The starting design is a helical minibinder of 72 residues that sits against the effector component of propane 2-monooxygenase from the Terrabacteria group.

Target sequence: MSSMQFGAATEFSNKCGVTLMNTPIGRVVAEVMGAKEGVELTEYPSMIRVDGVKLLSFDYDELTEALGEEFDGSIFEEISSTHYGRMVHLDDKTMLFASPEDAAEYIGFDLTAK

Starting binder sequence: GPPPPIHSMETVAIGAKSEEELRKIFEYFKKNFSKELIKKNLEIILQLAKEIPNYPISKENVRVLKEILKEL

A model of the two together, with the target as the first chain:
Amino acid sequence: MSSMQFGAATEFSNKCGVTLMNTPIGRVVAEVMGAKEGVELTEYPSMIRVDGVKLLSFDYDELTEALGEEFDGSIFEEISSTHYGRMVHLDDKTMLFASPEDAAEYIGFDLTAK
Amino acid sequence: GPPPPIHSMETVAIGAKSEEELRKIFEYFKKNFSKELIKKNLEIILQLAKEIPNYPISKENVRVLKEILKEL
């Protein structure tokens, strides 16, 4: 039996996704990500849903170039809300993995303990 | 490790393997977050499940989430 902590949610589809604010910055992020293979966008009046296959990688240099001003992890946190998948925050990007196993090398311990 | 943050509720709701597991996870959320914050996030998840084609949540988990929402 897994503990009540992180081991309770183990088997995911090969999909992942994040909900962004439907603001000028959120729309730029969605546009950049939507151009990538396997990424689907669903737009709501106040939110934009970004869904991908296996991995969504939000590269800060790429987003800075598209936005025309600096984009970093603090801005990503401000415009995002609920997500599906294992999210890993790095200095140069945020990664969202569909599989906990793929995320494990970036977080230093196994959060999927059963 | 620490309990999952509120923004990961969607991940947990999609990944839970049984009603028992899902309810146990939501007992952690009730201990760590206000009922209003849990309700808001749960409503977003249920809206996503309703409106996004091929949203990867089982019918059983949706049913349980709706019951949990009513109990809040």

The binder's first helix lies along the target strand bearing Thr82, His83 and Tyr84, meeting it through His7, Glu10, Thr11 and Ile14. Binder Glu10 also forms a salt bridge with target Arg49. The third helix rests against target Tyr44 and Arg49, and the loop after it brings binder Pro56 onto target Tyr84. All structures and outcomes here come from computational prediction and assessment of the interface, not from measurement.

Q: The first variant combines p.His7Ser and p.Asn41Lys. Binder His7 rests on target His83 and shares a backbone hydrogen bond with it, while Asn41, in helix 3, only grazes target Thr82. How does the pair fare?

A: It ranks higher than the start and becomes the incumbent, the design on which further changes are made. In a shifted pose, Ser7 keeps the backbone bond and adds a hydrogen bond to target His83, while Lys41 reaches the backbone of target Ser81. Both plausibly satisfy polar groups along the strand, but their contributions cannot be separated.

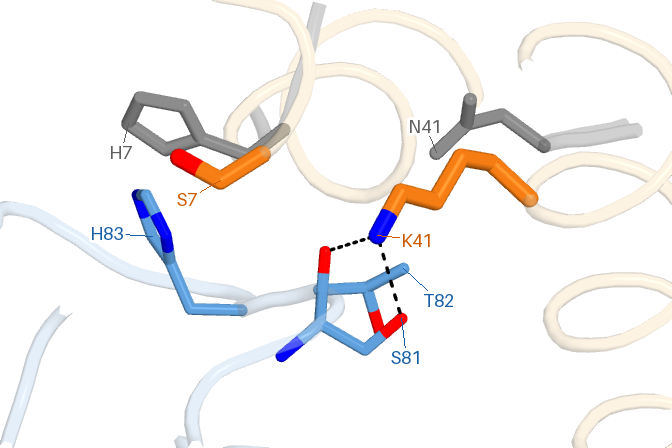
The changes p.His7Ser and p.Asn41Lys, with old side chains in gray, new ones in orange, and target Ser81, Thr82 and His83 in blue. Only one of the repeated predictions is pictured each time, with dashes for its possible hydrogen bonds; the text goes by what most predictions agree on, which may be fewer bonds.

Q: Binder Ile14, in helix 1, lies against target Tyr84. What follows from p.Ile14Leu?

A: Predicted binding is greatly reduced, and the incumbent stays. The variant cannot be placed reliably on the target. Since leucine matches isoleucine in size and hydrophobicity, the position of the branch may be what matters.

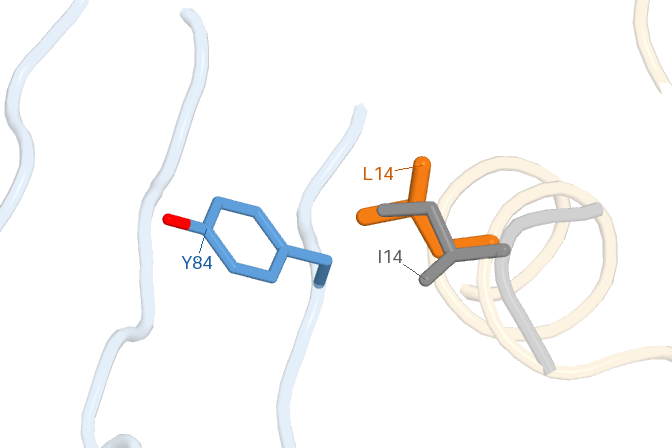
The change p.Ile14Leu beside target Tyr84.

Q: In binder helix 3, Ile44 touches target Met47 and Thr82, and Leu48 touches target Arg49. What happens when p.Ile44Leu and p.Leu48Ile exchange them?

A: The variant ranks far lower and is dropped. No dependable binding arrangement emerges. This face may be sensitive to side-chain shape, though the pair alone cannot show which change is responsible.

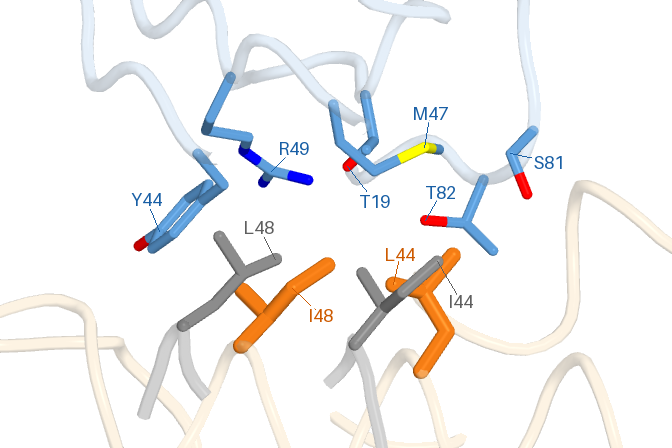
The changes p.Ile44Leu and p.Leu48Ile, with target Thr19, Tyr44, Met47, Arg49, Ser81 and Thr82.

Q: Binder Gly15, in helix 1, makes no lasting contact with the target. What does p.Gly15Gln do?

A: It is predicted to be helpful and is carried forward. Gln15 only brushes target Tyr84, so some of the gain may come from replacing flexible glycine with a residue that favors a helix.

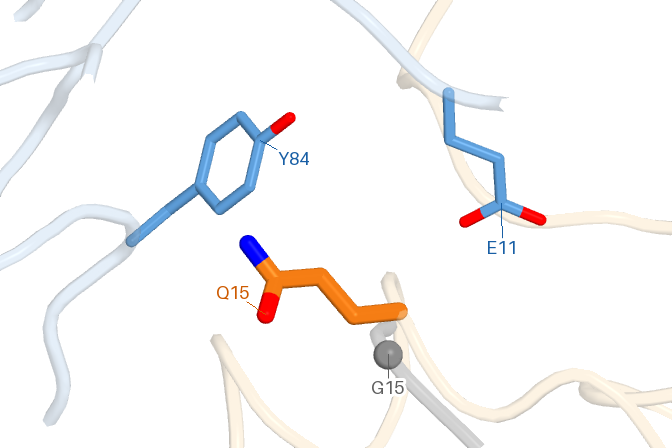
The change p.Gly15Gln, with target Glu11 and Tyr84.

Q: How does p.Ile44Leu fare on its own, replacing the binder side chain that sits against target Met47 and Thr82?

A: It is predicted to weaken binding greatly, so Ile44 stays. Leu44 meets target Thr19 instead, and the binder shifts. Its Gln47 and Leu48 gain contact with target Tyr44, while its Ser7 and Lys41 lose their packing against target Thr82 and Ser81. Isoleucine's shape seems to set how helix 3 is seated. This change could account for the earlier pair's result, leaving the effect of p.Leu48Ile unknown.

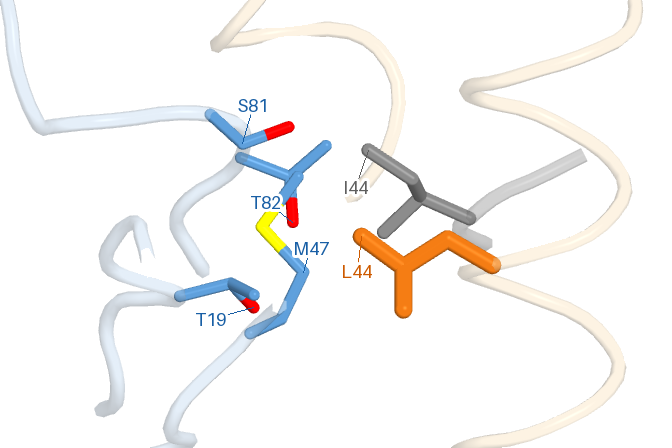
The change p.Ile44Leu among target Thr19, Met47, Ser81 and Thr82.

Q: Binder Ile25, in helix 2, has no regular partner on the target. What is the effect of p.Ile25Asn?

A: Predicted binding is improved, giving a new incumbent. Asn25 has no regular partner either, but the pose moves. Binder Ile14 gains a backbone hydrogen bond with target Ala8, and binder Ser8 takes over from Ser7 in bonding to target His83. The benefit is presumably indirect, perhaps through the way the helices settle together.

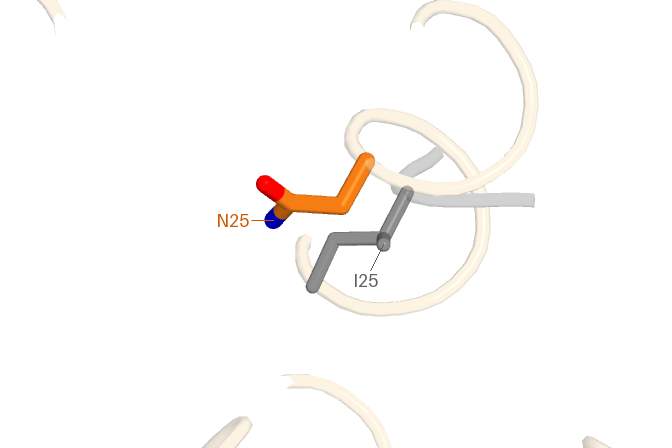
The change p.Ile25Asn, with no target residue near enough to draw.

Q: Binder Ile14 now touches target Ala8 and Tyr84, besides bonding to the Ala8 backbone. Where does p.Ile14Ala rank?

A: Far lower, and it is not kept. The prediction settles on no trustworthy pose. Alanine suits a helix, but its methyl group probably cannot fill the space that isoleucine occupies.

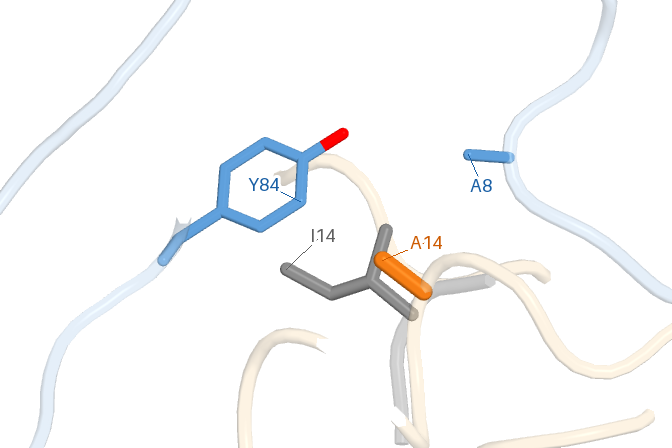
The p.Ile14Ala variant laid onto the incumbent's pose, with target Ala8 and Tyr84.

Q: In the incumbent, binder Gln15 rests against target Tyr84. What comes of placing an aromatic ring there with p.Gln15Phe?

A: The change is predicted to be harmful, and Gln15 remains. Phe15 only skims target Tyr84 and Gly85, while binder Thr11 loses its packing against Tyr84 and binder Ile44 leaves target Thr19. A rigid ring may fit this spot less well than flexible, polar glutamine.

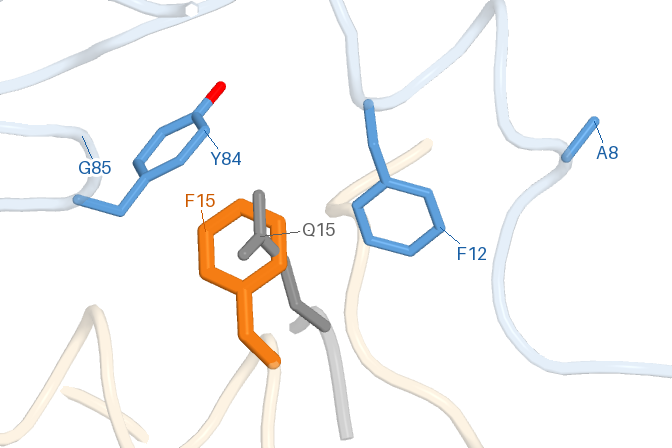
The change p.Gln15Phe, with target Ala8, Phe12, Tyr84 and Gly85.

Q: Binder Glu60, in helix 4, lies against Met4, Gln5 and Phe6 of the target's N-terminal segment. How does reversing its charge with p.Glu60Arg turn out?

A: The variant ranks lower and is set aside. Arg60 holds no consistent contact, and the pose shifts. Binder Pro5 reaches target Arg86, but the backbone bonds from binder Ile14 and Ala16 to target Ala8 and Gly7 disappear. Arginine's length or charge may dislodge the segment.

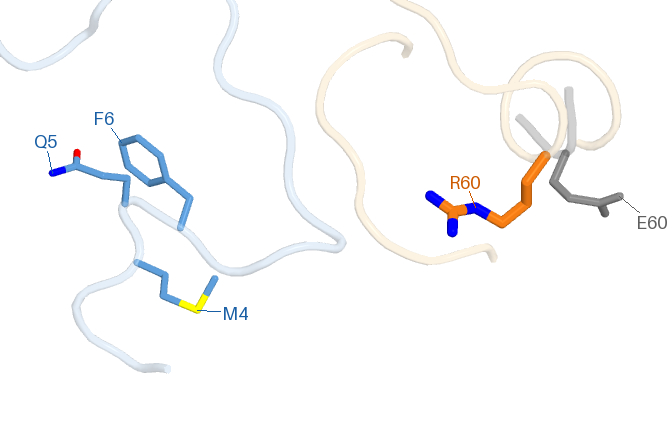
The change p.Glu60Arg, with target Met4, Gln5 and Phe6.

Q: The change p.Ile14Trp enlarges the binder side chain that touches target Ala8 and Tyr84. What is the result?

A: Predicted binding is sharply reduced, leaving the incumbent in place. Trp14 keeps the Ala8 backbone bond and the Tyr84 contact but no longer nestles against Ala8. Binder Gln15 loses Tyr84, and bonding to target His83 passes from binder Ser8 back to Ser7. With leucine, alanine and tryptophan all ranking far lower, the site appears to select isoleucine's particular shape.

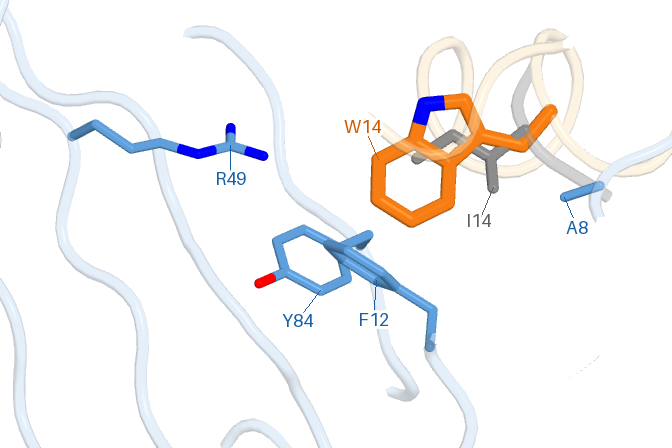
The change p.Ile14Trp among target Ala8, Phe12, Arg49 and Tyr84.

Q: Binder Val64, in helix 4, touches target Phe6. How does p.Val64Tyr compare?

A: It is predicted to weaken binding and is discarded. Tyr64 finds no stable partner, and binder Ile14 and Ala16 again lose their backbone bonds to target Ala8 and Gly7. Compact valine probably leaves Phe6 a resting place that tyrosine does not.

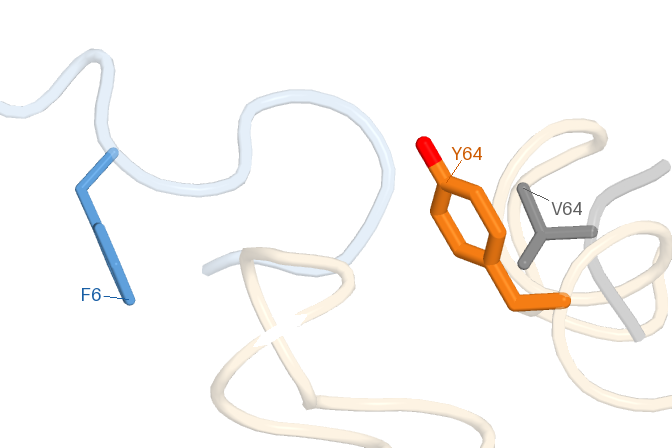
The change p.Val64Tyr beside target Phe6.

Q: Binder Pro56, in the loop after helix 3, contacts target Phe12 and Tyr84. What does p.Pro56Asn bring?

A: The variant ranks far lower, so proline stays. Asn56 keeps Phe12 but loses Tyr84. Binder Gln15 gains a hydrogen bond to that tyrosine, while binder Thr11 loses one to the backbone of target His83. Proline likely offers both a stiff loop and a nonpolar surface suited to aromatic rings.

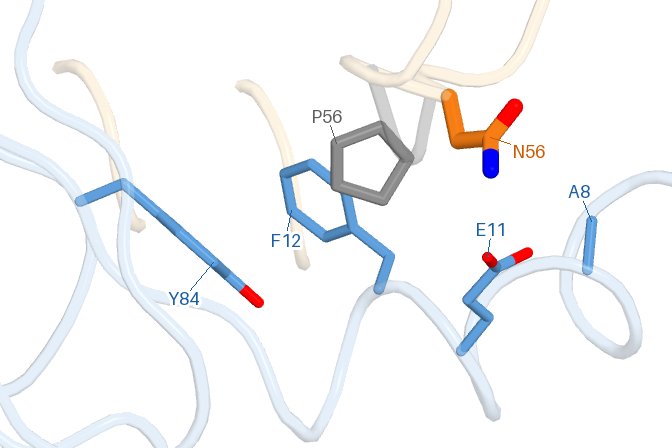
The change p.Pro56Asn, with target Ala8, Glu11, Phe12 and Tyr84.

Q: Binder Ser18, in the loop after helix 1, makes glancing contact with target Phe6. What happens with p.Ser18Phe?

A: It is predicted to be very harmful and is not adopted. There is no reliable pose to inspect, but the ring may crowd the target's N-terminal segment or disturb the turn into helix 2.

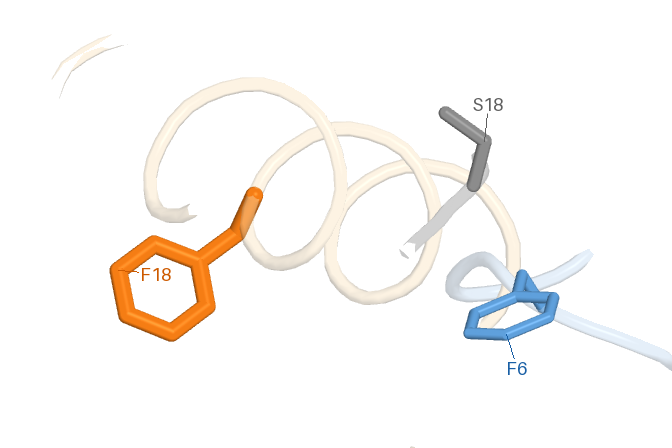
The p.Ser18Phe variant laid onto the incumbent's pose, with target Phe6.

Q: Binder Val12 lies in helix 1 without persistently touching the target. How does p.Val12Tyr fare?

A: It ranks far higher and becomes the incumbent. Tyr12 makes no persistent target contact either. Binder Ser7 regains target Thr82 and replaces Ser8 at target His83, while binder Leu22 loses target Phe6. These exchanges do not explain so large a gain, which may arise within the binder's own fold.

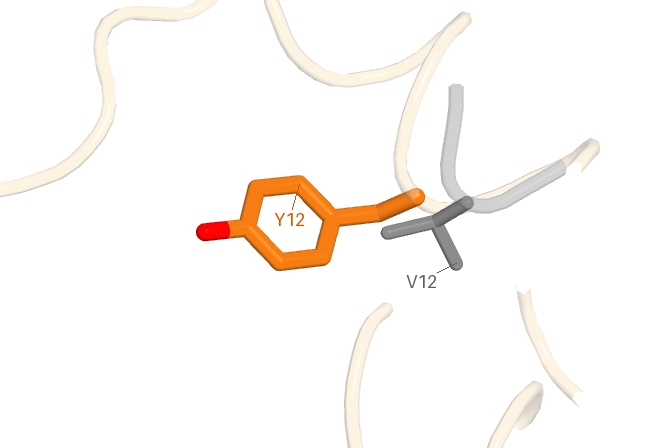
The change p.Val12Tyr, with no target residue within drawing range.

Q: Binder Tyr55, a loop residue, lightly touches target Phe12 and Arg49. What is the effect of introducing a negative charge with p.Tyr55Asp?

A: Predicted binding is much reduced, and Tyr55 is retained. Asp55 touches the same residues just as lightly and forms no salt bridge. Some contacts appear elsewhere, but binder Thr11 and Gln15 come off target Tyr84, and binder Glu51 trades its hydrogen bond to target Tyr44 for simple packing. The Tyr55 ring may brace the loop and its neighbors.

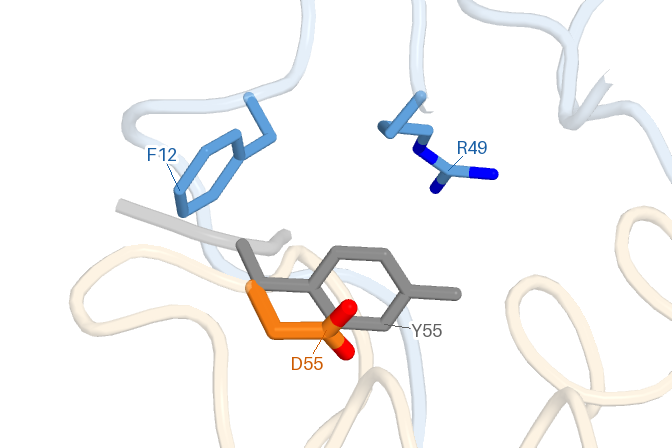
The change p.Tyr55Asp, with target Phe12 and Arg49.

Q: Binder Glu10, in helix 1, forms the salt bridge with target Arg49, hydrogen bonds to target Thr82 and the His83 backbone, and touches target Tyr84. Where does p.Glu10Phe rank?

A: It ranks far lower, and the incumbent stands. No convincing placement is found. Phenylalanine supplies neither charge nor side-chain hydrogen bonds, so it probably leaves these polar target groups unsatisfied.

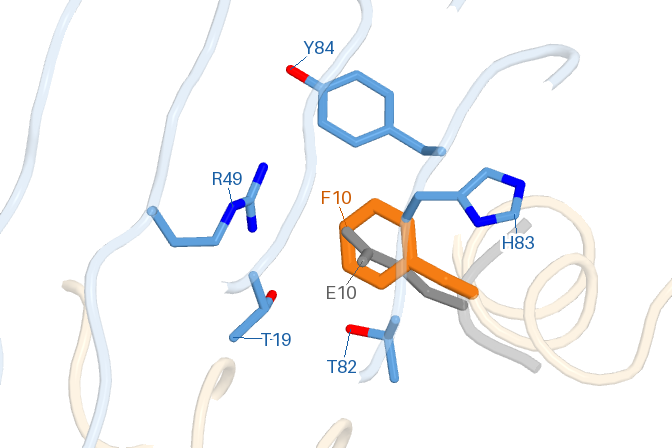
The change p.Glu10Phe among target Thr19, Arg49, Thr82, His83 and Tyr84.

The best design overall carries p.His7Ser, p.Val12Tyr, p.Gly15Gln, p.Ile25Asn and p.Asn41Lys. It ranks far higher than the start, and its interface is predicted with confidence.

Final binder sequence: GPPPPISSMETYAIQAKSEEELRKNFEYFKKNFSKELIKKKLEIILQLAKEIPNYPISKENVRVLKEILKEL

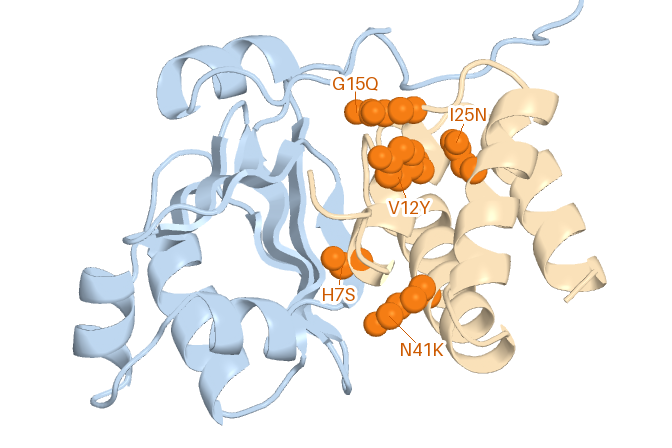
The whole final complex, with the target pale blue, the binder pale orange, and side chains that differ from the start as orange spheres.

The predictions favor a binder that meets the target strand from Ser81 to Tyr84 with polar groups. Binder Glu10 supplies a carboxylate for target Arg49 and Thr82, and Thr11 bonds to the target backbone. Binder Ser7 and Lys41, tested only together, extend this network. Around target Tyr84, the favored binder residues are branched Ile14, flexible Gln15 and rigid Pro56, while binder Ile44 fits against target Met47 and Thr82.

They also favor holding the target's N-terminal segment, through backbone bonds from binder Ile14, Ala16 and Pro56, with binder Glu60 and compact Val64 against target Phe6. Binder Tyr12, Asn25 and Tyr55 are preferred despite little or no direct contact. The binder changes they disfavor are leucine for isoleucine at 14 or 44, shrinking 14, aromatic rings at 10, 14, 15, 18 or 64, aspartate at 55, asparagine at 56 and arginine at 60.